Student: How does an antibody grip a mostly helical surface where greasy side chains lie among charged ones? Burying the former is favorable, but covering the latter costs them their water.

Tutor: That is the problem posed by this ribbon-helix-helix antitoxin from a Eubacteriales toxin-antitoxin system. All the structures and effects we discuss are computed, and none has been checked by experiment.

Student: The target sequence is: MSTLTVSKERLNFTVDLLITMVVEELAKETGKDYKEVLMDFLTSKTGKALYDDSNGLWHNGPSYIADMYIDEKNHLQK

The starting antibody Fv is: VH: EVQLVESGGGLVQPGGSLRLSCAASEFTLSLYPMSWVRQAPGKGLEWVSVILRTGGTNYADSVKGRFTISRDNSKNTLYLQMNSLRAEDTGVYYCARLPFKFGDYWGQGTLVTVSS VL: DIQMTQSPSSLSASVGDRVTITCQASQDVGVKLNWYQQKPGKAPKLLIFDASNLQTGVPSRFSASGSGTDFTFTISSLQPEDIATYYCHQLNNESLTFGQGTRLEIK

Here is the predicted structure of the unmutated complex.
Amino acid sequence: MSTLTVSKERLNFTVDLLITMVVEELAKETGKDYKEVLMDFLTSKTGKALYDDSNGLWHNGPSYIADMYIDEKNHLQK
Amino acid sequence: EVQLVESGGGLVQPGGSLRLSCAASEFTLSLYPMSWVRQAPGKGLEWVSVILRTGGTNYADSVKGRFTISRDNSKNTLYLQMNSLRAEDTGVYYCARLPFKFGDYWGQGTLVTVSS
Amino acid sequence: DIQMTQSPSSLSASVGDRVTITCQASQDVGVKLNWYQQKPGKAPKLLIFDASNLQTGVPSRFSASGSGTDFTFTISSLQPEDIATYYCHQLNNESLTFGQGTRLEIK
């Protein structure tokens, strides 16, 4: 069992870098303004879940996380 | 167009200090992770430091405790304060915007020479 | 810090050859690894992001694969303009380290 005694600071650092990669990809794909996409992502369920130490989501690549976010948004369209 | 312009390089004696600047245009610097990367003459790229959107910072082991990355969001400018300089710190210093267009969003570099 | 080891350090090949460069990380970096190209006197240029994704405008002869600790970068048919030094770069944690580079020359 990898009990990464990862400080909250190091986890947050890794997650913040990942969020930037995800948001840049999303903005490119949608044609929307980067700042608008960043704010929407940070407040989304997907964005908030990245900071949860227990789920390991931050181990995934930016494209995987972007797909999760798109699925979240499509689910909410109705 | 996106531009990054480094300045502040020069000749300095071992033990000395320099402050590098990187002025950004056509994007808001504080919304992206920003990095300093250096290259010694004839050598490969070496990551030096990063500052994230949130203000989190980190440094390569070789410079930790001697270098400080910072930014002034009102001037849209990134800085690298270099103290206790050593000969092995000699090289061209680039600022870069991370992560995707890392190679597309680099400055031209500023030369730092640490020599007696 | 995560160490990134590239192989080979230098390589000579003929136009039309298949060129393979490898990168090994000292710790699992998932797919958070980029490849880029640097020509003399120029800033580096991103070719591959997230281990395998081709950046817009990069020729299809470039490709890459891998995850975890072992990564491979391939040029399927070497062209004269591909003379450069190639670097892997990990973005998995706060240390953001580069491989030492692979200098590619044409015979």

Numbering runs sequentially along each chain. Antibody residues are marked heavy or light, and the rest are the target's. What does light E94F do?

Tutor: Light E94, in CDR-L3, lies against R10 and F13 and forms a salt bridge with R10. The mutation is expected to leave affinity about unchanged, so the start remains the working design. Phenylalanine keeps only the F13 contact, where nonpolar burial may offset the lost charge pair.

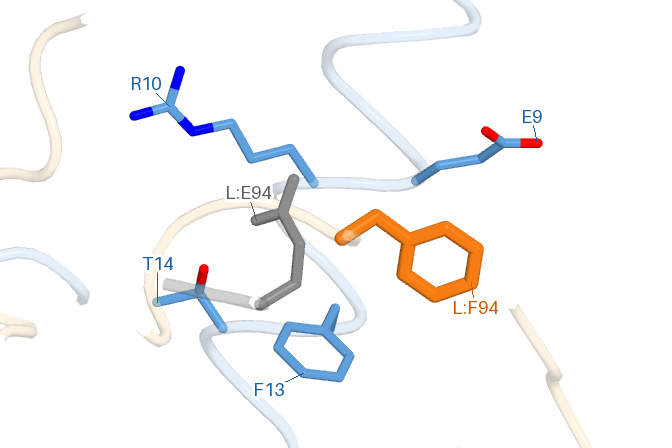
Light E94F near E9, R10, F13 and T14, with the old side chain gray, the new one orange and target residues blue. Only one of the repeated predictions is pictured each time, with dashes for its possible hydrogen bonds; only those that persist from model to model count as bonds in the text.

Student: What about light V31T?

Tutor: This CDR-L1 valine has no consistent target contact. Predicted affinity hardly moves, and valine stays. Threonine only grazes G61, probably too little to matter.

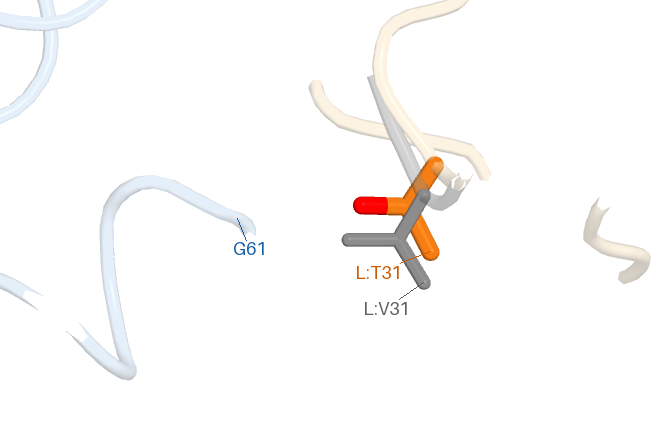
Light V31T beside target G61.

Student: And heavy L52I?

Tutor: The leucine, in CDR-H2, rests on F13, D16 and L17. Isoleucine is expected to enhance affinity and enters the working design. It exchanges L17 for N12, while heavy R53 leaves L38 and hydrogen-bonds to Y51. Heavy L31 gains L38 but loses its backbone hydrogen bond to Y34. Branching nearer the backbone may seat these loops better.

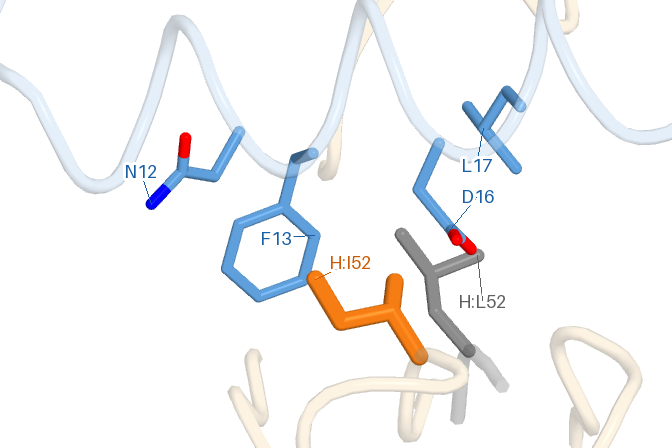
Heavy L52I with target N12, F13, D16 and L17.

Student: Suppose heavy P33I, K101Y and F102L come together?

Tutor: Heavy P33, in CDR-H1, touches L17 and T20. In CDR-H3, heavy K101 pairs with E25, and heavy F102 contacts E24, E25 and K28. This variant is expected to enhance affinity, and all three mutations carry forward. Isoleucine keeps proline's partners, tyrosine spreads over M21, E24 and E25, and leucine retains E24 and K28. Broader packing may outweigh the salt bridge, though no single mutation can take the credit.

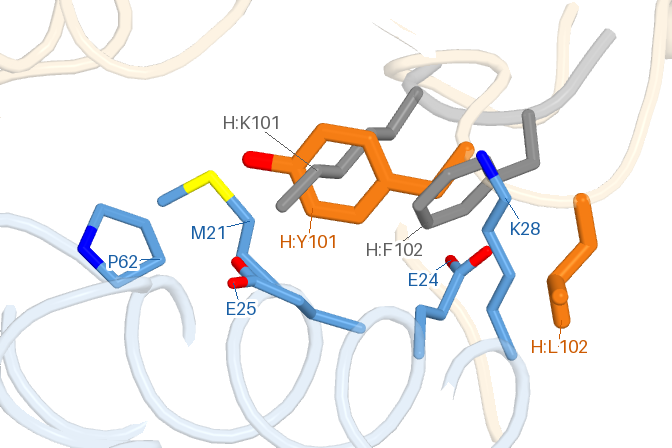
Heavy K101Y and F102L with target M21, E24, E25, K28 and P62.

Student: How do light N53R, T56V and L91G fare?

Tutor: In CDR-L2, light N53 hydrogen-bonds to S63 and light T56 to K28, while light L91 in CDR-L3 leans on M21. A large reduction in affinity is expected, so none is kept. Arginine holds S63 and adds a salt bridge to E25, but valine merely brushes K28, and glycine L17. Losing a hydrogen bond and leucine's bulk may cost more than the new charge pair returns.

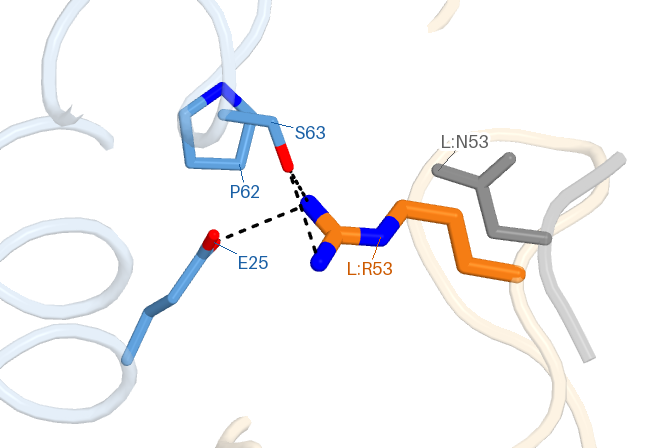
Light N53R with target E25, P62 and S63, the old binder laid onto the new pose.

Student: What about heavy I33F with light N53G and L91I?

Tutor: Heavy I33 contacts L17 and T20, light N53 bonds to S63, and light L91 meets M21. The combination is expected to reduce affinity sharply and is dropped. No reliable bound arrangement emerges, so contacts cannot explain it. Crowding by the phenylalanine is only a guess.

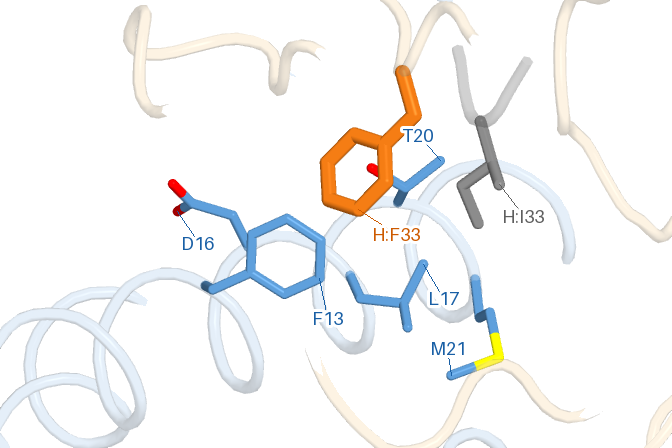
Heavy I33F with target F13, D16, L17, T20 and M21.

Student: And heavy G56S with light K32F and N93S?

Tutor: Light K32 hydrogen-bonds to the W58 backbone and touches G61. Heavy G56 grazes F13, and light N93 skims R10, T14 and L17. Expected affinity falls steeply, and the working design stands. Phenylalanine reaches L18, M21 and P62, and both serines make only faint contact. The W58 bond disappears, as does the one from light N53 to S63, and the added packing may not repay them.

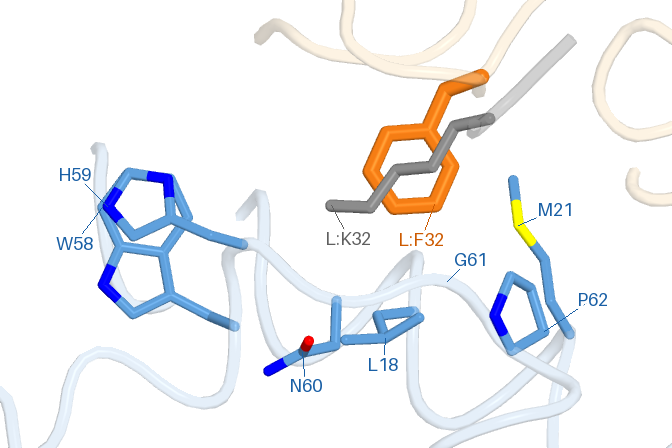
Light K32F with target L18, M21, W58, H59, N60, G61 and P62.

Student: What does light N92Y do?

Tutor: This CDR-L3 asparagine scarcely reaches T14. Tyrosine is expected to reduce affinity greatly and is not adopted here. It only brushes T14, W58 and H59, while light K32 and N53 lose their hydrogen bonds. In this pose, the ring seems to disturb its neighbors without finding a firm partner.

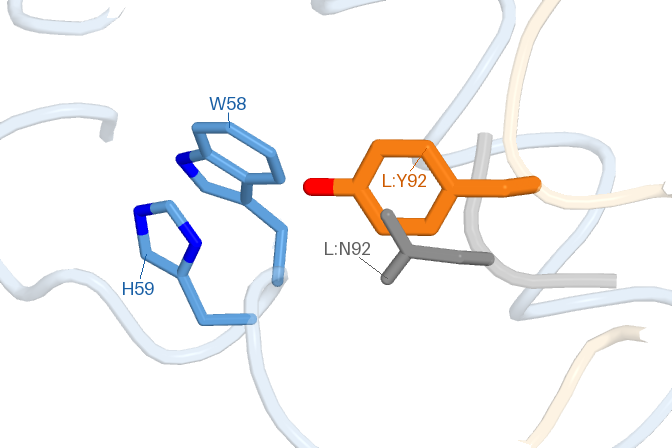
Light N92Y near target W58 and H59.

Student: And heavy P99G?

Tutor: The proline, in CDR-H3, sits against M21. Glycine is expected to enhance affinity and joins the working design. It makes only glancing contact with E24, but the pose shifts. Heavy I33 trades T20 for D16, heavy I52 gains N12, and heavy R53 bonds to Y51, while heavy L31 loses its bond to Y34. A smaller, more flexible residue probably lets the antibody settle differently.

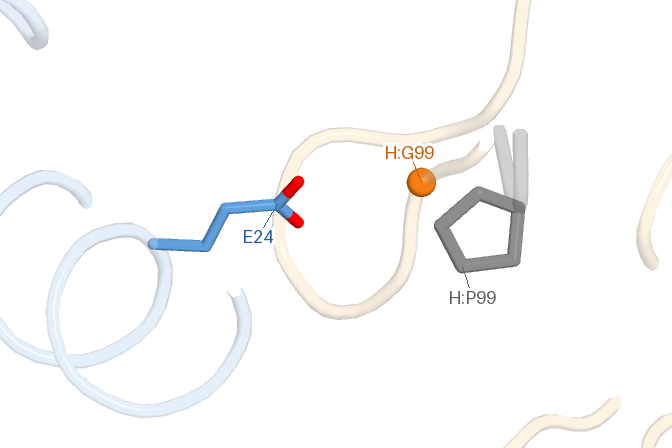
Heavy P99G near target E24, the old binder laid onto the new pose.

Student: How about heavy R53T with light N93S and E94P?

Tutor: Heavy R53 makes a salt bridge and backbone hydrogen bond with D16, bonds to Y51, and lies along L38 and L42. Light N93 grazes R10 and F13, while light E94 contacts both and pairs with R10. Little change in affinity is expected, and nothing carries forward. Threonine keeps the backbone bond and adds its own to D16, proline covers R10 and F13, and serine brushes F13. These contacts may compensate for the lost salt bridges.

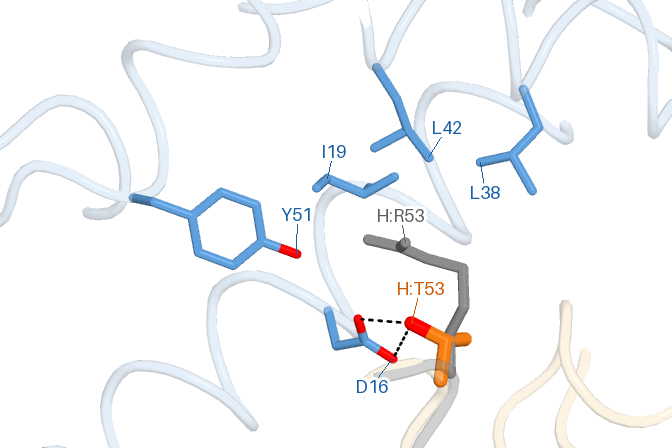
Heavy R53T with target D16, I19, L38, L42 and Y51.

Student: What of heavy I52L with light N92Y and S95R?

Tutor: Heavy I52 touches N12, F13 and D16, light N92 hardly reaches T14, and light S95 has no regular partner. Together the mutations are expected to enhance affinity, giving a new working design. The restored leucine keeps isoleucine's partners, and arginine finds no lasting contact. Tyrosine now lies against R10, hydrogen-bonding through both backbone and side chain. The shifted pose may explain why it fits here, though its contribution is not isolated.

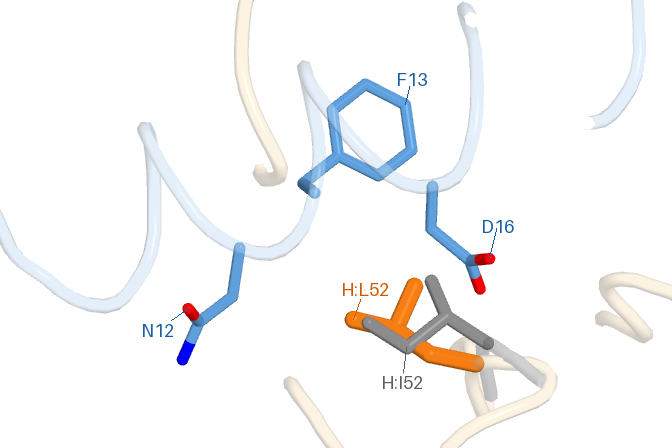
Heavy I52L with target N12, F13 and D16.

Student: And heavy F100K with light D28Y and Y92F?

Tutor: Heavy F100 spans L17, T20, M21 and E24, with a backbone bond to E24. Light Y92 holds R10, and light D28 has no steady partner. This variant is expected to reduce affinity severely and is discarded. Lysine pairs with E25 but abandons L17 and T20. Light F92 touches R10 without hydrogen bonds, and light Y28 stays unengaged. Either the lost packing or the lost bonds could be responsible.

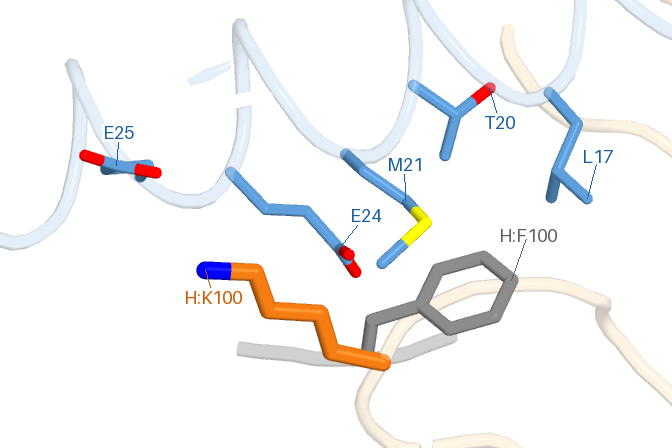
Heavy F100K with target L17, T20, M21, E24 and E25.

Student: What happens with heavy G99K?

Tutor: The glycine just skims E24. Predicted affinity drops a long way, so glycine stays. Lysine presses on E24 without a salt bridge, while heavy F100 loses its packing against T20 and E24, and heavy L102 against E24. The added side chain probably displaces its neighbors.

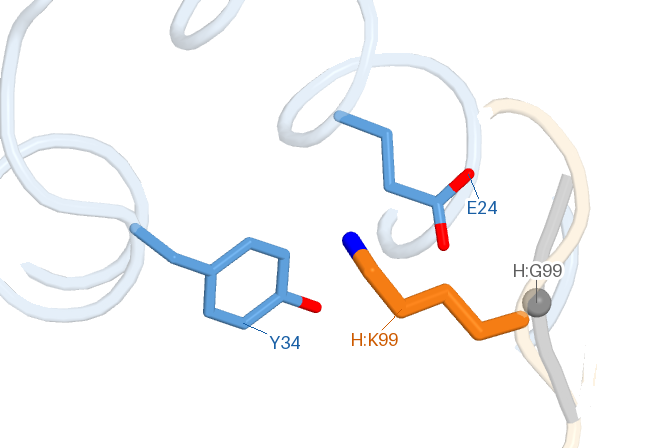
Heavy G99K near target E24 and Y34.

Student: Suppose heavy Y32V, R53I and L102H are combined?

Tutor: Heavy Y32 rests on Y34, heavy R53 engages D16, L38, L42 and Y51, and heavy L102 meets E24 and K28. Much reduced affinity is expected, and the variant is set aside. Its placement on the target is too uncertain to read contacts or single out a cause.

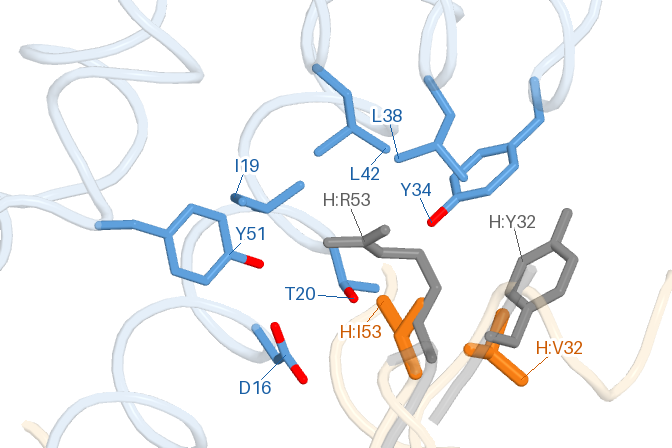
Heavy R53I and Y32V with target D16, I19, T20, Y34, L38, L42 and Y51.

Student: What about heavy Y101W?

Tutor: The tyrosine covers M21, E24 and E25, and its backbone bonds to E24. Affinity is expected to hold level, so tyrosine remains. Tryptophan keeps that bond and exchanges M21 for K28, suggesting that either large ring serves.

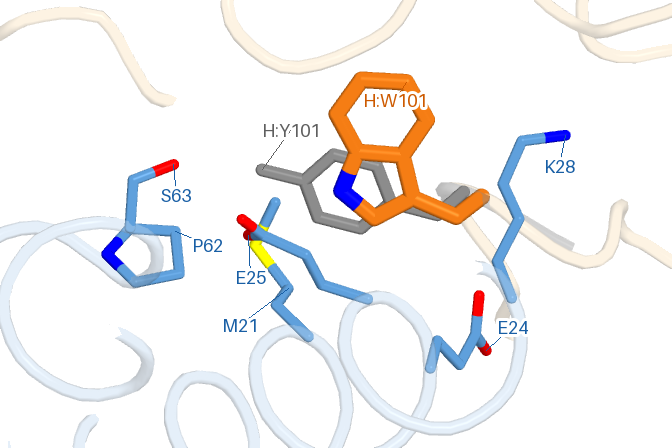
Heavy Y101W with target M21, E24, E25, K28, P62 and S63.

Student: And heavy G99Y?

Tutor: Again the glycine has only its faint contact with E24. Tyrosine is expected to reduce affinity strongly and is not kept. It lies on E24, but heavy F100 loses T20, heavy L102 loses K28, and light D50 loses M21. With proline, lysine and tyrosine all behind glycine, this position appears to need minimal bulk or glycine's backbone freedom.

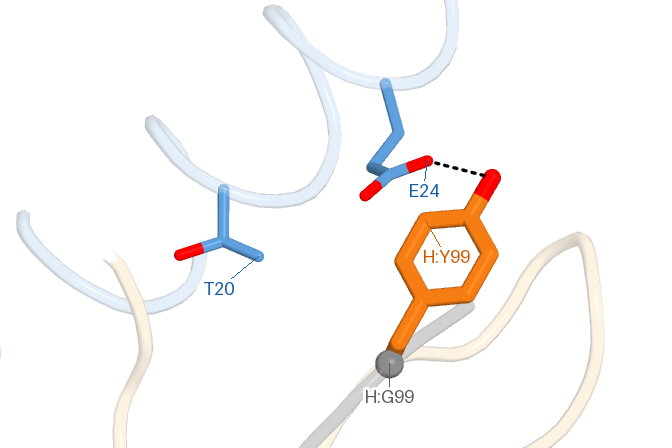
Heavy G99Y near target T20 and E24.

Student: How does light N93T fare?

Tutor: The asparagine now rests against R10. No appreciable change in affinity is predicted, and the working design stands. Threonine makes the same contact, so the amide is probably dispensable.

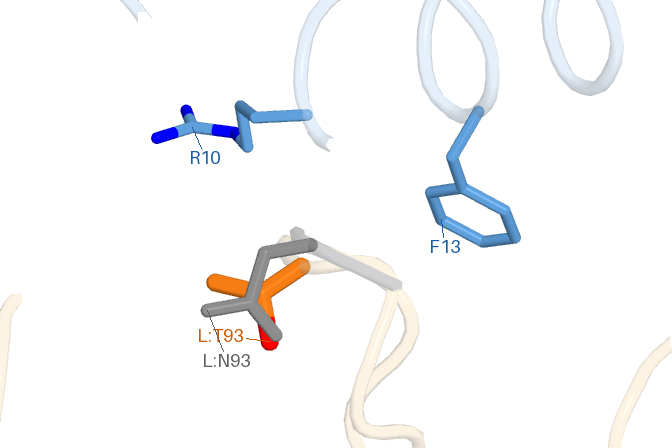
Light N93T with target R10 and F13.

Student: What about heavy T28D with light Y92E and N93S?

Tutor: Heavy T28, in CDR-H1, has no stable contact. Light Y92 and N93 both touch R10, the tyrosine with hydrogen bonds. Expected affinity is about the same, and the variant is not adopted. Glutamate forms a salt bridge with R10, as does light E94, while aspartate grazes K35 and serine skims R10 and F13. Charge pairing may replace what tyrosine supplies.

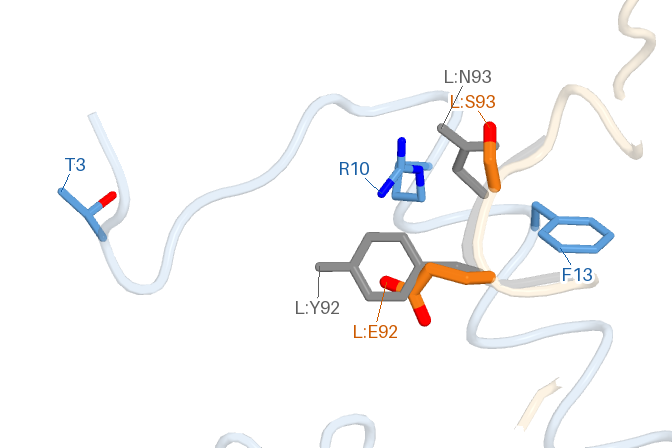
Light Y92E and N93S with target T3, R10 and F13.

Student: Which design comes out best overall?

Tutor: The one carrying heavy P33I, P99G, K101Y and F102L with light N92Y and S95R, heavy position 52 having returned to leucine. Its interface is confidently modelled, and the mutations are expected to enhance affinity greatly over the start.

Its sequence is: VH: EVQLVESGGGLVQPGGSLRLSCAASEFTLSLYIMSWVRQAPGKGLEWVSVILRTGGTNYADSVKGRFTISRDNSKNTLYLQMNSLRAEDTGVYYCARLGFYLGDYWGQGTLVTVSS VL: DIQMTQSPSSLSASVGDRVTITCQASQDVGVKLNWYQQKPGKAPKLLIFDASNLQTGVPSRFSASGSGTDFTFTISSLQPEDIATYYCHQLYNERLTFGQGTRLEIK

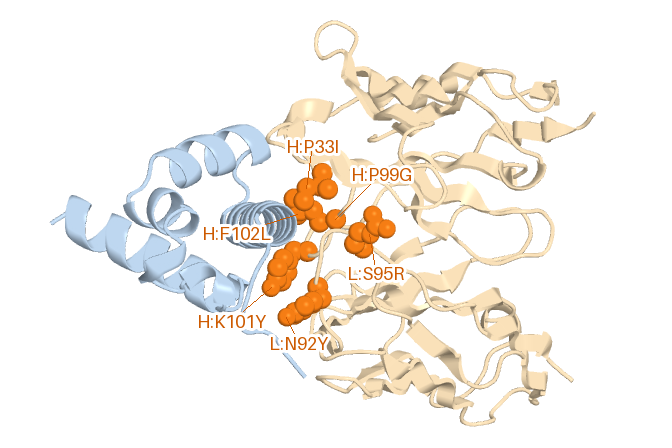
The whole final complex, with the target pale blue, the binder pale orange and side chains that differ from the start as orange spheres.

Student: So what does this target want from a binder?

Tutor: The predictions favor a nonpolar center. Aromatic rings at heavy 100 and 101 cover the helix face from L17 to E25, flanked by aliphatic side chains at heavy 33, 52 and 102 and light 91. Glycine at heavy 99 appears to let those rings settle.

Around that center, they favor polar partners: arginine or perhaps threonine at heavy 53 for D16, threonine at light 56 for K28, and, in the shifted pose, tyrosine or perhaps glutamate at light 92 for R10. Light 93 and 94 look more tolerant.

They disfavor bulk at heavy 99 and, less certainly because those mutations come in groups, lysine at heavy 100, glycine at light 91 and removal of the light chain's hydrogen bonds. A new salt bridge is not expected to rescue a variant that gives up both packing and hydrogen bonds.